# Side-chain swaps in a minibinder against ribosomal silencing factor RsfS

The target was ribosomal silencing factor RsfS from Deferribacterales.

Target sequence: MAEDTLLKDIVQFLDDKKAEHIEIYKIAEKSSLADYLVIATANSNTHANSLADFILHELKGKKIEPQGLDGYRVSKWICIDFGYILLNIMCEDERNYYNLESIWGGCTKIDASQFIEAPQKQN

Starting minibinder sequence: SSVLDKFSEEEKLMILLAYRVLAEGDNKDAAEYLVKRLAEKNGIDAEKVIKEVEKKLSSKEGVKKIYALFEKYGVEGKGKEYLKKVIQ

Modelled complex:
Amino acid sequence: MAEDTLLKDIVQFLDDKKAEHIEIYKIAEKSSLADYLVIATANSNTHANSLADFILHELKGKKIEPQGLDGYRVSKWICIDFGYILLNIMCEDERNYYNLESIWGGCTKIDASQFIEAPQKQN
Amino acid sequence: SSVLDKFSEEEKLMILLAYRVLAEGDNKDAAEYLVKRLAEKNGIDAEKVIKEVEKKLSSKEGVKKIYALFEKYGVEGKGKEYLKKVIQ
């Protein structure tokens, strides 16, 4: 049973579209920035935009819209603000350049695999 | 809440501001989003602090201060390496 449906959906969507190195930091205890910081790696800015497009589209169908969105369609680092969850999609070079997750490295890291369901089998 | 939490938020803000200044081209947008959001959550004028950090990063002494924060938080990467070269 998932207690946080939005977090599960975001992580599942990232995995479905082959984002790499999906990391989840529970940052509420040490930062006012958000409750969760989600960071995922894209292999290109085309891939990063495709991830963002998919997630935004799927969540809009669930009547969930971001409070903020920057870097979309122009950047190798996209930030999508879902309120208590901040999603950062970064190309590998940018993720390694800034090392964003280190700022919250003392916070609890949640294993993303617990939110990822195995693909349905084909017929 | 603890006084350390407030200092920690200000330190995180300084690191995000460094990212914003060091960001190339369009990557500045996401870094600036994080800066503005954290600043607003703490009642800080983001535009004023951005200008202050830009000034700090134009001197070796200011860069040393930011580099020390990168070390404290275990930040690694090419951004940290760039700051190290400026100090030397």
């Amino acid at each position: 049973m998932a207690e946080d449906t939005l977090l599960k959906d975001i992580v599942q969507f990232l995995d479905d579209k082959k984002a790499e190195h999906i990391e989840i930091y529970k940052i509420a205890e040490k930062s006012s920035l958000a409750d969760y910081l989600v960071i995922a790696t894209a292999n290109s800015n085309t891939h990063a935009n495709s991830l963002a497009d998919f997630i935004l589209h799927e969540l809009k169908g669930k009547k969930i819209e971001p409070q903020g969105l920057d870097g979309y369609r122009v950047s190798k680092w996209i930030c999508i603000d879902f309120g208590y969850i901040l999603l950062n999609i970064m190309c590998e070079d940018e993720r390694n350049y800034y090392n964003l997750e280190s700022i919250w490295g003392g916070c609890t890291k949640i294993d993303a695999s617990q939110f990822i369901e195995a693909p349905q089998k084909q017929n | 809440s603890s006084v350390l939490d407030k200092f920690s938020e200000e330190e995180k803000l300084m690191i995000l501001l460094a990212y914003r200044v060091l960001a190339e081209g369009d990557n500045k947008d996401a870094a600036e989003y994080l800066v503005k959001r954290l600043a607003e959550k703490n009642g800080i004028d983001a535009e004023k602090v951005i200008k202050e950090v830009e000034k700090k990063l134009s001197s070796k002494e200011g860069v040393k201060k930011i580099y020390a924060l990168f070390e404290k938080y275990g930040v690694e990467g090419k951004g940290k390496e760039y700051l190290k070269k400026v100090i030397q």

All structures and binding outcomes described here were predicted computationally, and none was measured experimentally.

## Trial 1: Glu11Asp + Met14Leu

Binder residues Glu11 and Met14, in helix 1, had no persistent contact with the target. Introducing Glu11Asp + Met14Leu left predicted affinity essentially unchanged, and the starting design remained the running best. Neither new side chain engaged the target, which probably explains the tolerance, although binder Lys78 gained a backbone hydrogen bond with target Asn96.

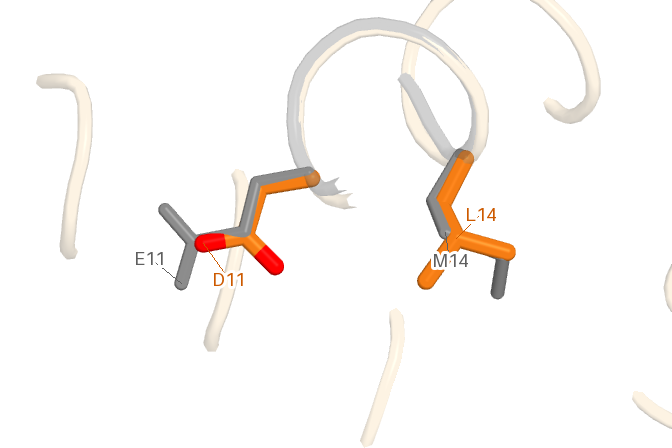
Glu11Asp + Met14Leu, with old side chains gray and new ones orange; target residues, blue in other close-ups, are too distant to appear. In every panel, a dashed line is a polar contact in that particular model; only those that persist from model to model count as bonds in the text.

## Trial 2: Tyr19Phe + Ala23Tyr

In binder helix 1, Tyr19 hydrogen-bonded to the backbone of target Tyr98 and Asn99 and lay against Tyr98, Leu100 and Ile103. Binder Ala23 also touched target Tyr98. Set against the running best, the variant's predicted affinity came out behind. Neither new ring held a contact, while binder Leu17 reached target Ile103. Losing the hydroxyl at position 19, adding bulk at 23, or both may have displaced the helix.

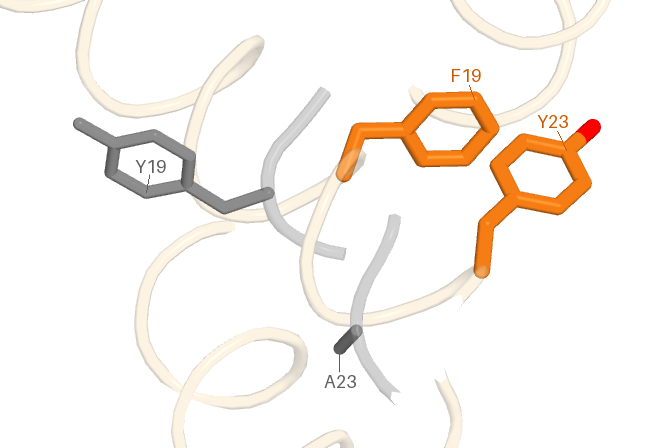
Tyr19Phe + Ala23Tyr, with the old binder superposed on the new pose and no target residue near enough to draw.

## Trial 3: Ala30Met + Asn42Phe

In binder helix 2, Ala30 rested on target Trp77, and Asn42 hydrogen-bonded to target Ser32. Predicted affinity for the variant went down. The methionine reached target Asp70, Trp77 and Cys79, but the phenylalanine only grazed Ser32. Binder Asn27 lost its bond to the target Trp77 backbone, and binder Asp29 and Tyr33 left target Asp70. The lost polar contacts may have outweighed the added packing.

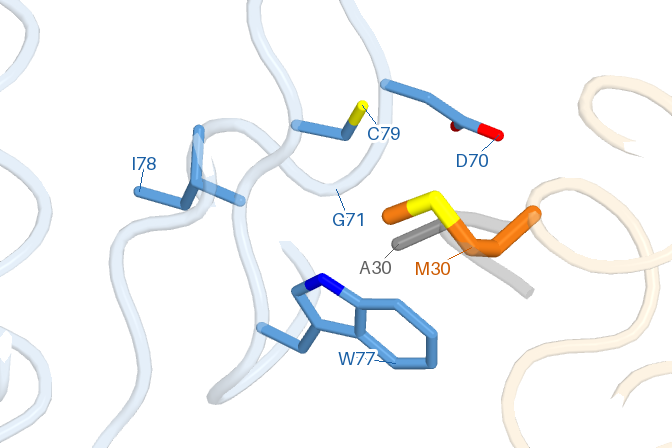
Ala30Met beside target Asp70, Trp77 and Cys79.

## Trial 4: Leu16Phe + Gly74Ser

Binder Leu16, in helix 1, lay against target Ile103 and Trp104, while the binder's loop residue Gly74 skimmed target Asn99 and Ser102. The binder bearing both swaps outperformed the running best in predicted affinity and replaced it.

The phenylalanine made no lasting contact, and the serine remained marginal. Elsewhere, binder Glu10 met target Ile103 and binder Glu24 hydrogen-bonded to target Tyr97, which lost its backbone bond with binder Gly79. Helix 1 appeared to present a different face to the target, possibly a better-fitting one, but neither swap was tested alone.

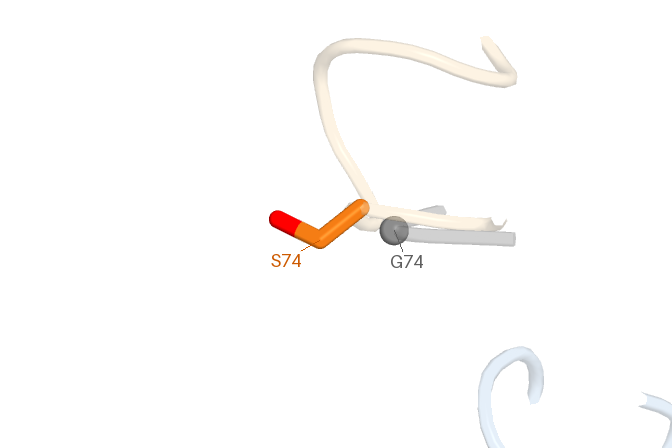
Gly74Ser, with no target residue within drawing distance.

## Trial 5: Met14Gly + Asn42Leu

Binder Met14 now sat against target Leu100 and Trp104, and binder Asn42 still bonded to target Ser32. The variant was predicted to be a far weaker binder than the running best. The glycine scarcely reached target Ile103, and the leucine only brushed Ser32. Glycine removes hydrophobic surface and tends to destabilize helices, while a leucine side chain cannot hydrogen-bond, so either swap could have contributed.

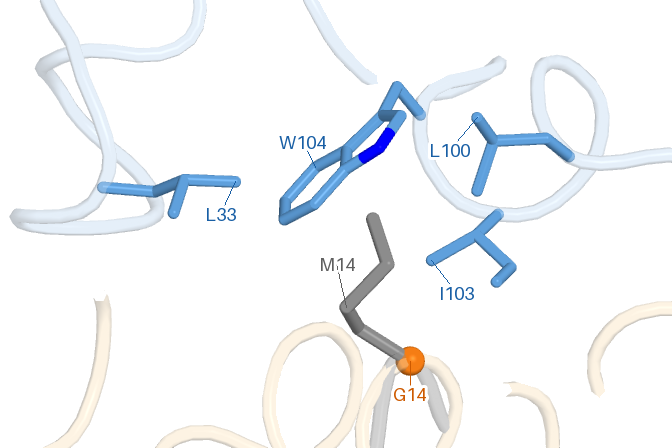
Met14Gly near target Leu33, Leu100, Ile103 and Trp104.

## Trial 6: Met14Tyr + Val75Phe

Binder Met14 contacted target Leu100 and Trp104, and Val75, in a binder loop, contacted target Ser102 and Ile103. Introducing Met14Tyr + Val75Phe greatly decreased computed affinity. The tyrosine touched target Trp77, Leu100 and Ile103 but not Trp104, and the phenylalanine added target Tyr98 and Asn99. These broader contacts do not readily explain the loss, although rigid rings may fit less well than the aliphatic residues they replaced.

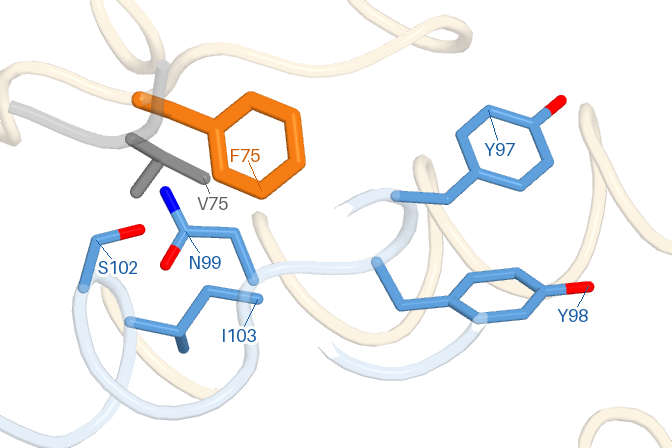
Val75Phe among target Tyr98, Asn99, Ser102 and Ile103.

## Trial 7: Arg37Gln + Leu38Lys

Arg37, in binder helix 2, formed a salt bridge with target Asp81 and hydrogen bonds to the backbone of target Leu33 and Gly83. Both it and binder Leu38 leaned on Leu33. The variant's predicted affinity came out far behind that of the running best. No reliable binding mode emerged. Glutamine lacks arginine's charge and reach, and lysine would put a charge against a hydrophobic residue, both plausible causes.

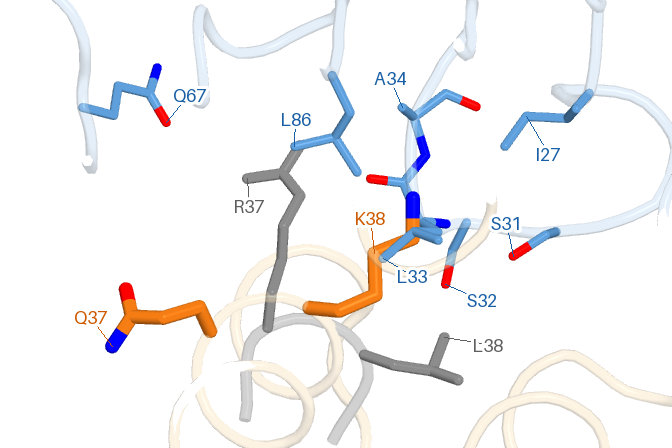
Arg37Gln + Leu38Lys, superposed on the earlier design's pose, near target Ser32, Leu33, Gln67 and Leu86.

## Trial 8: Ser8Thr + Val75Leu

Both swaps fell in binder loops, where Ser8 hydrogen-bonded to the backbone of target Lys30 and Val75 touched target Ser102 and Ile103. Predicted affinity for the variant fell. The threonine kept the bond, while the leucine traded target Ser102 for Asn99. Binder Glu76 lost its backbone bond to Asn99, and binder Tyr33 left target Cys79. As with phenylalanine, a larger residue at position 75 may have disturbed the loop.

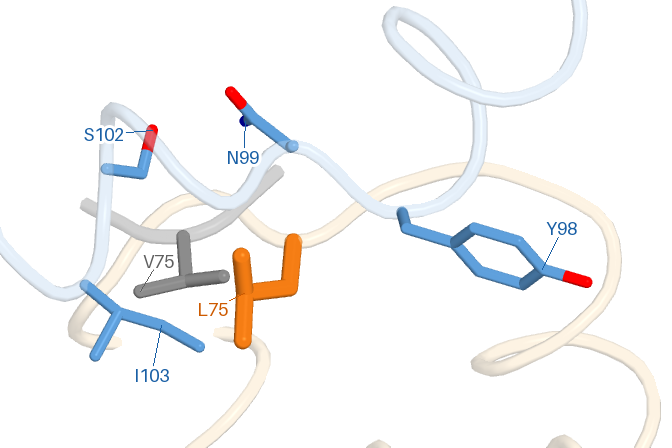
Val75Leu beside target Tyr98, Asn99, Ser102 and Ile103.

## Trial 9: Ala30Gln + Lys78Glu

Binder Ala30 touched only target Trp77, and Lys78, in binder helix 5, lay against target Tyr97. The binder bearing Ala30Gln + Lys78Glu was predicted to outperform the running best and was carried forward.

The glutamine contacted target Asp70, Trp77 and Cys79, as methionine had, but also hydrogen-bonded to target Ser75 and the Trp77 backbone. The glutamate stayed against Tyr97 and added a bond between their backbones. Binder Asn27 exchanged its bonds to the target backbone for bonds to target Ser75 and Glu94. Filling space with a polar group may suit position 30, although the swaps' contributions were not separated.

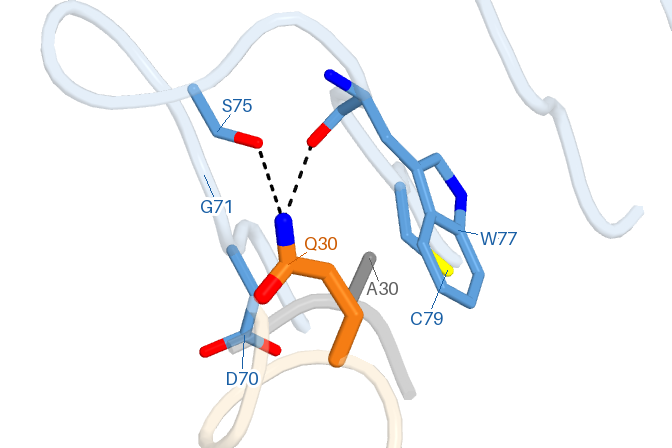
Ala30Gln with target Asp70, Ser75, Trp77 and Cys79.

## Trial 10: Glu11Asn + Leu13Trp

In binder helix 1, Glu11 by now hydrogen-bonded to target Ser31 and the Ser32 backbone, and binder Leu13 rested on target Ile103. The variant was computed to be a much weaker binder than the running best. It could not be placed with confidence. Shorter, neutral asparagine may have served the serines poorly, or tryptophan may have been too large beside Ile103.

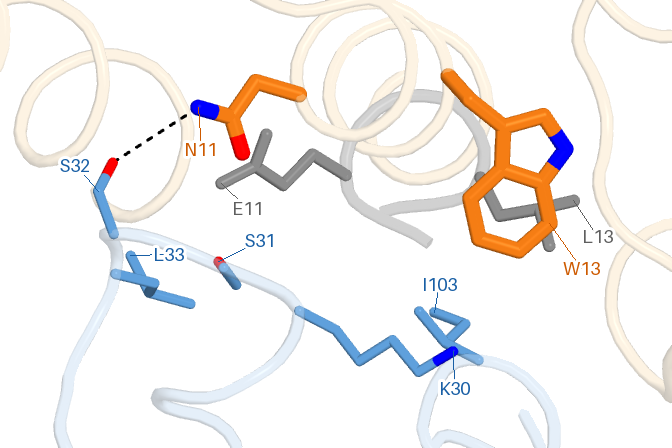
Glu11Asn + Leu13Trp near target Ser31, Ser32 and Ile103.

## Trial 11: Glu11Asp + Glu76Lys

Binder Glu11 bonded to target Ser31 and Ser32, and the backbone of binder loop residue Glu76 bonded to target Asn99. Introducing Glu11Asp + Glu76Lys decreased predicted affinity. The aspartate still engaged both serines, but the lysine backbone bonded to target Ser102 instead of Asn99. Binder Val75 and Leu17 lost target Ser102 and Ile103, respectively, suggesting a shift that cost packing. Trial 1 does not clear Glu11Asp of a role, because position 11 then lay outside the interface.

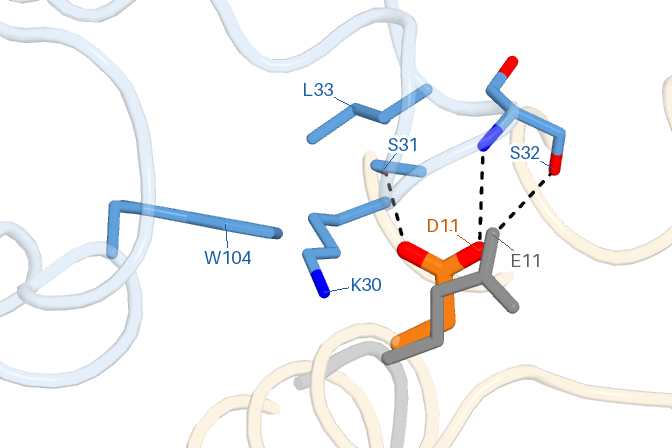
Glu11Asp beside target Lys30, Ser31 and Ser32.

## Trial 12: Leu38Thr + Glu76Pro

Binder Leu38 lay against target Leu33, and binder Glu76 made its backbone bond to target Asn99. The binder bearing these swaps greatly underperformed the running best in predicted affinity. The threonine hardly reached Leu33, and the proline touched Asn99 without bonding. Binder Leu17, Val21 and Gln30 also lost contact with target Leu100, Trp77 and Cys79, respectively. Threonine's smaller hydrophobic surface and proline's missing amide hydrogen may have loosened the wider interface.

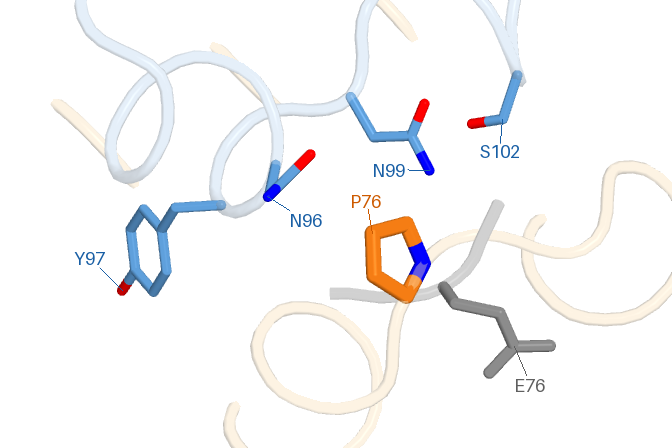
Glu76Pro near target Asn96, Tyr97, Asn99 and Ser102.

## Trial 13: Arg37Pro + Ser74Thr

Binder Arg37 retained its links to target Leu33, Asp81 and Gly83 and also bonded to Gln67, whereas binder Ser74 only skirted target Asn99 and Ser102. The variant was predicted to bind far more weakly than the running best. No dependable complex was obtained. Proline would erase the arginine's network and could kink helix 2, making it the likelier cause.

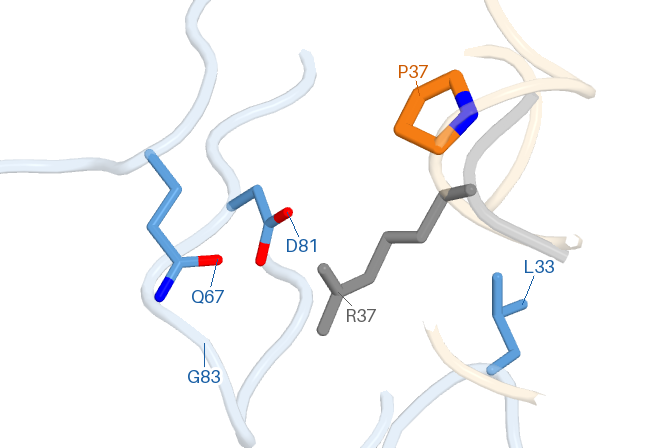
Arg37Pro, superposed on the earlier design's pose, with target Leu33, Gln67, Asp81 and Gly83.

## Trial 14: Glu10Trp + Leu34Ala

Glu10, in binder helix 1, contacted target Lys30, Ile103 and Trp104, and Leu34, in binder helix 2, sat on target Trp77. Introducing Glu10Trp + Leu34Ala sharply decreased modelled affinity. The binder's placement became uncertain. Tryptophan may have crowded its site, while alanine would have withdrawn hydrophobic cover from Trp77.

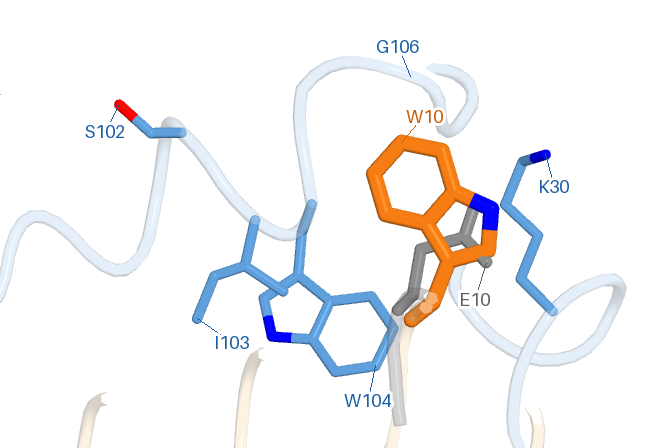
Glu10Trp near target Lys30, Ile103 and Trp104.

## Trial 15: Lys41Phe + Gly77Val

Lys41, in binder helix 2, lay along target Ser32, and binder loop residue Gly77 grazed target Tyr97. Compared with the running best, the variant's predicted affinity came out far behind. Its binding mode was unresolved, and the modest original contacts do not explain so large a drop. The loop may need glycine's backbone freedom, or an aromatic ring may be ill suited to the polar serine.

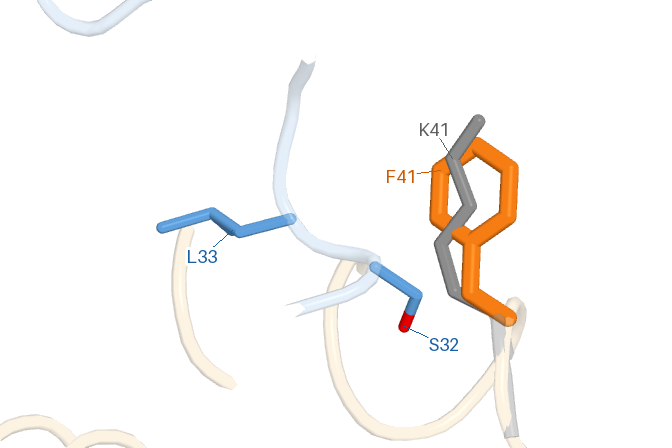
Lys41Phe beside target Ser32 and Leu33.

## Trial 16: Glu24Leu + Asp29Ser

Glu24, in binder helix 1, hydrogen-bonded to target Tyr97 and Tyr98, while Asp29, in binder helix 2, sat against the like-charged target Asp70. Predicted affinity for the variant dropped steeply. The leucine held no contact, the serine only brushed Asp70, and binder Asn27 and Gln30 lost target Glu94 and Cys79, respectively. Any relief of charge repulsion was probably outweighed by the lost hydrogen bonds.

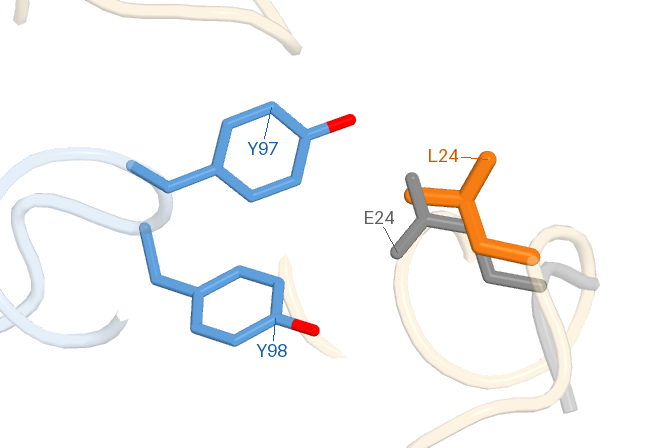
Glu24Leu with target Tyr97 and Tyr98.

## Trial 17: Leu13Arg + Arg37Asp

Binder Leu13 touched target Ile103, and binder Arg37 paired with target Asp81 amid its hydrogen bonds. The binder bearing Leu13Arg + Arg37Asp was predicted to underperform the running best by a wide margin. No trustworthy arrangement of the complex resulted. Aspartate would be expected to repel Asp81, and arginine would bring charge to a hydrophobic contact.

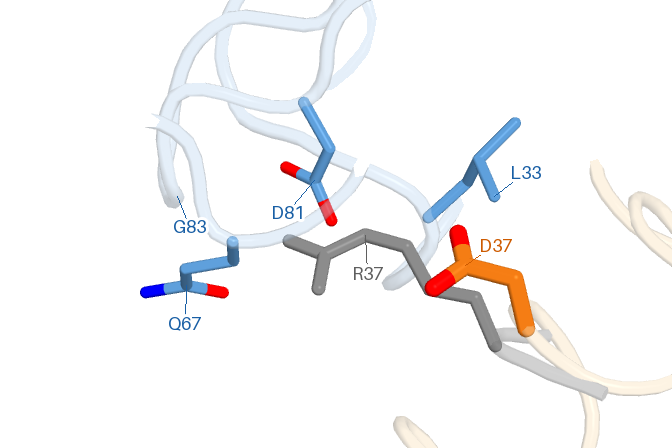
Arg37Asp, superposed on the earlier design's pose, with target Leu33, Gln67, Asp81 and Gly83.

## Final design: Leu16Phe + Ala30Gln + Gly74Ser + Lys78Glu

The best design overall combined the swaps of trials 4 and 9. It was predicted to bind far better than the starting design, with a confidently modelled interface.

Final sequence: SSVLDKFSEEEKLMIFLAYRVLAEGDNKDQAEYLVKRLAEKNGIDAEKVIKEVEKKLSSKEGVKKIYALFEKYSVEGEGKEYLKKVIQ

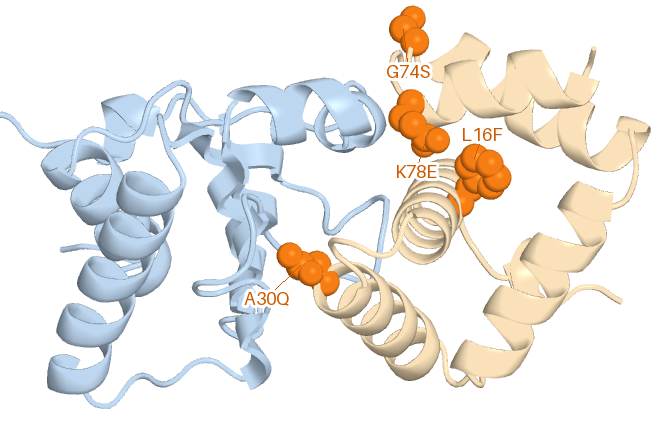
The final complex, with the target pale blue, the binder pale orange and the side chains changed from the start shown as orange spheres.

## What the predictions favored against RsfS

On binder helix 2, the predictions favored arginine at 37, reaching target Asp81, Gln67 and nearby backbone, and leucines at 34 and 38 against target Trp77 and Leu33. They also favored hydrogen-bonding amides: glutamine at 30 beside target Ser75 and Trp77, and asparagine at 42 beside target Ser32.

On binder helix 1, the preferred design covered the target's hydrophobic patch of Leu100, Ile103 and Trp104 with nonaromatic, nonpolar residues at 13, 14 and 17. Glutamates flanked them, with position 11 bonding to target Ser31 and Ser32, and position 24 to target Tyr97 and Tyr98. Further along the binder, a compact valine at 75 and backbone bonds from 76 and 78 engaged the target between Tyr97 and Ile103.

Because swaps were always paired, individual preferences remain inferences. The predictions disfavored variants that replaced binder Arg37, shortened the hydrophobic contacts, put nonpolar residues at 24 or 42, added bulk at 10, 13, 14 or 75, or restricted the loop at 76 or 77.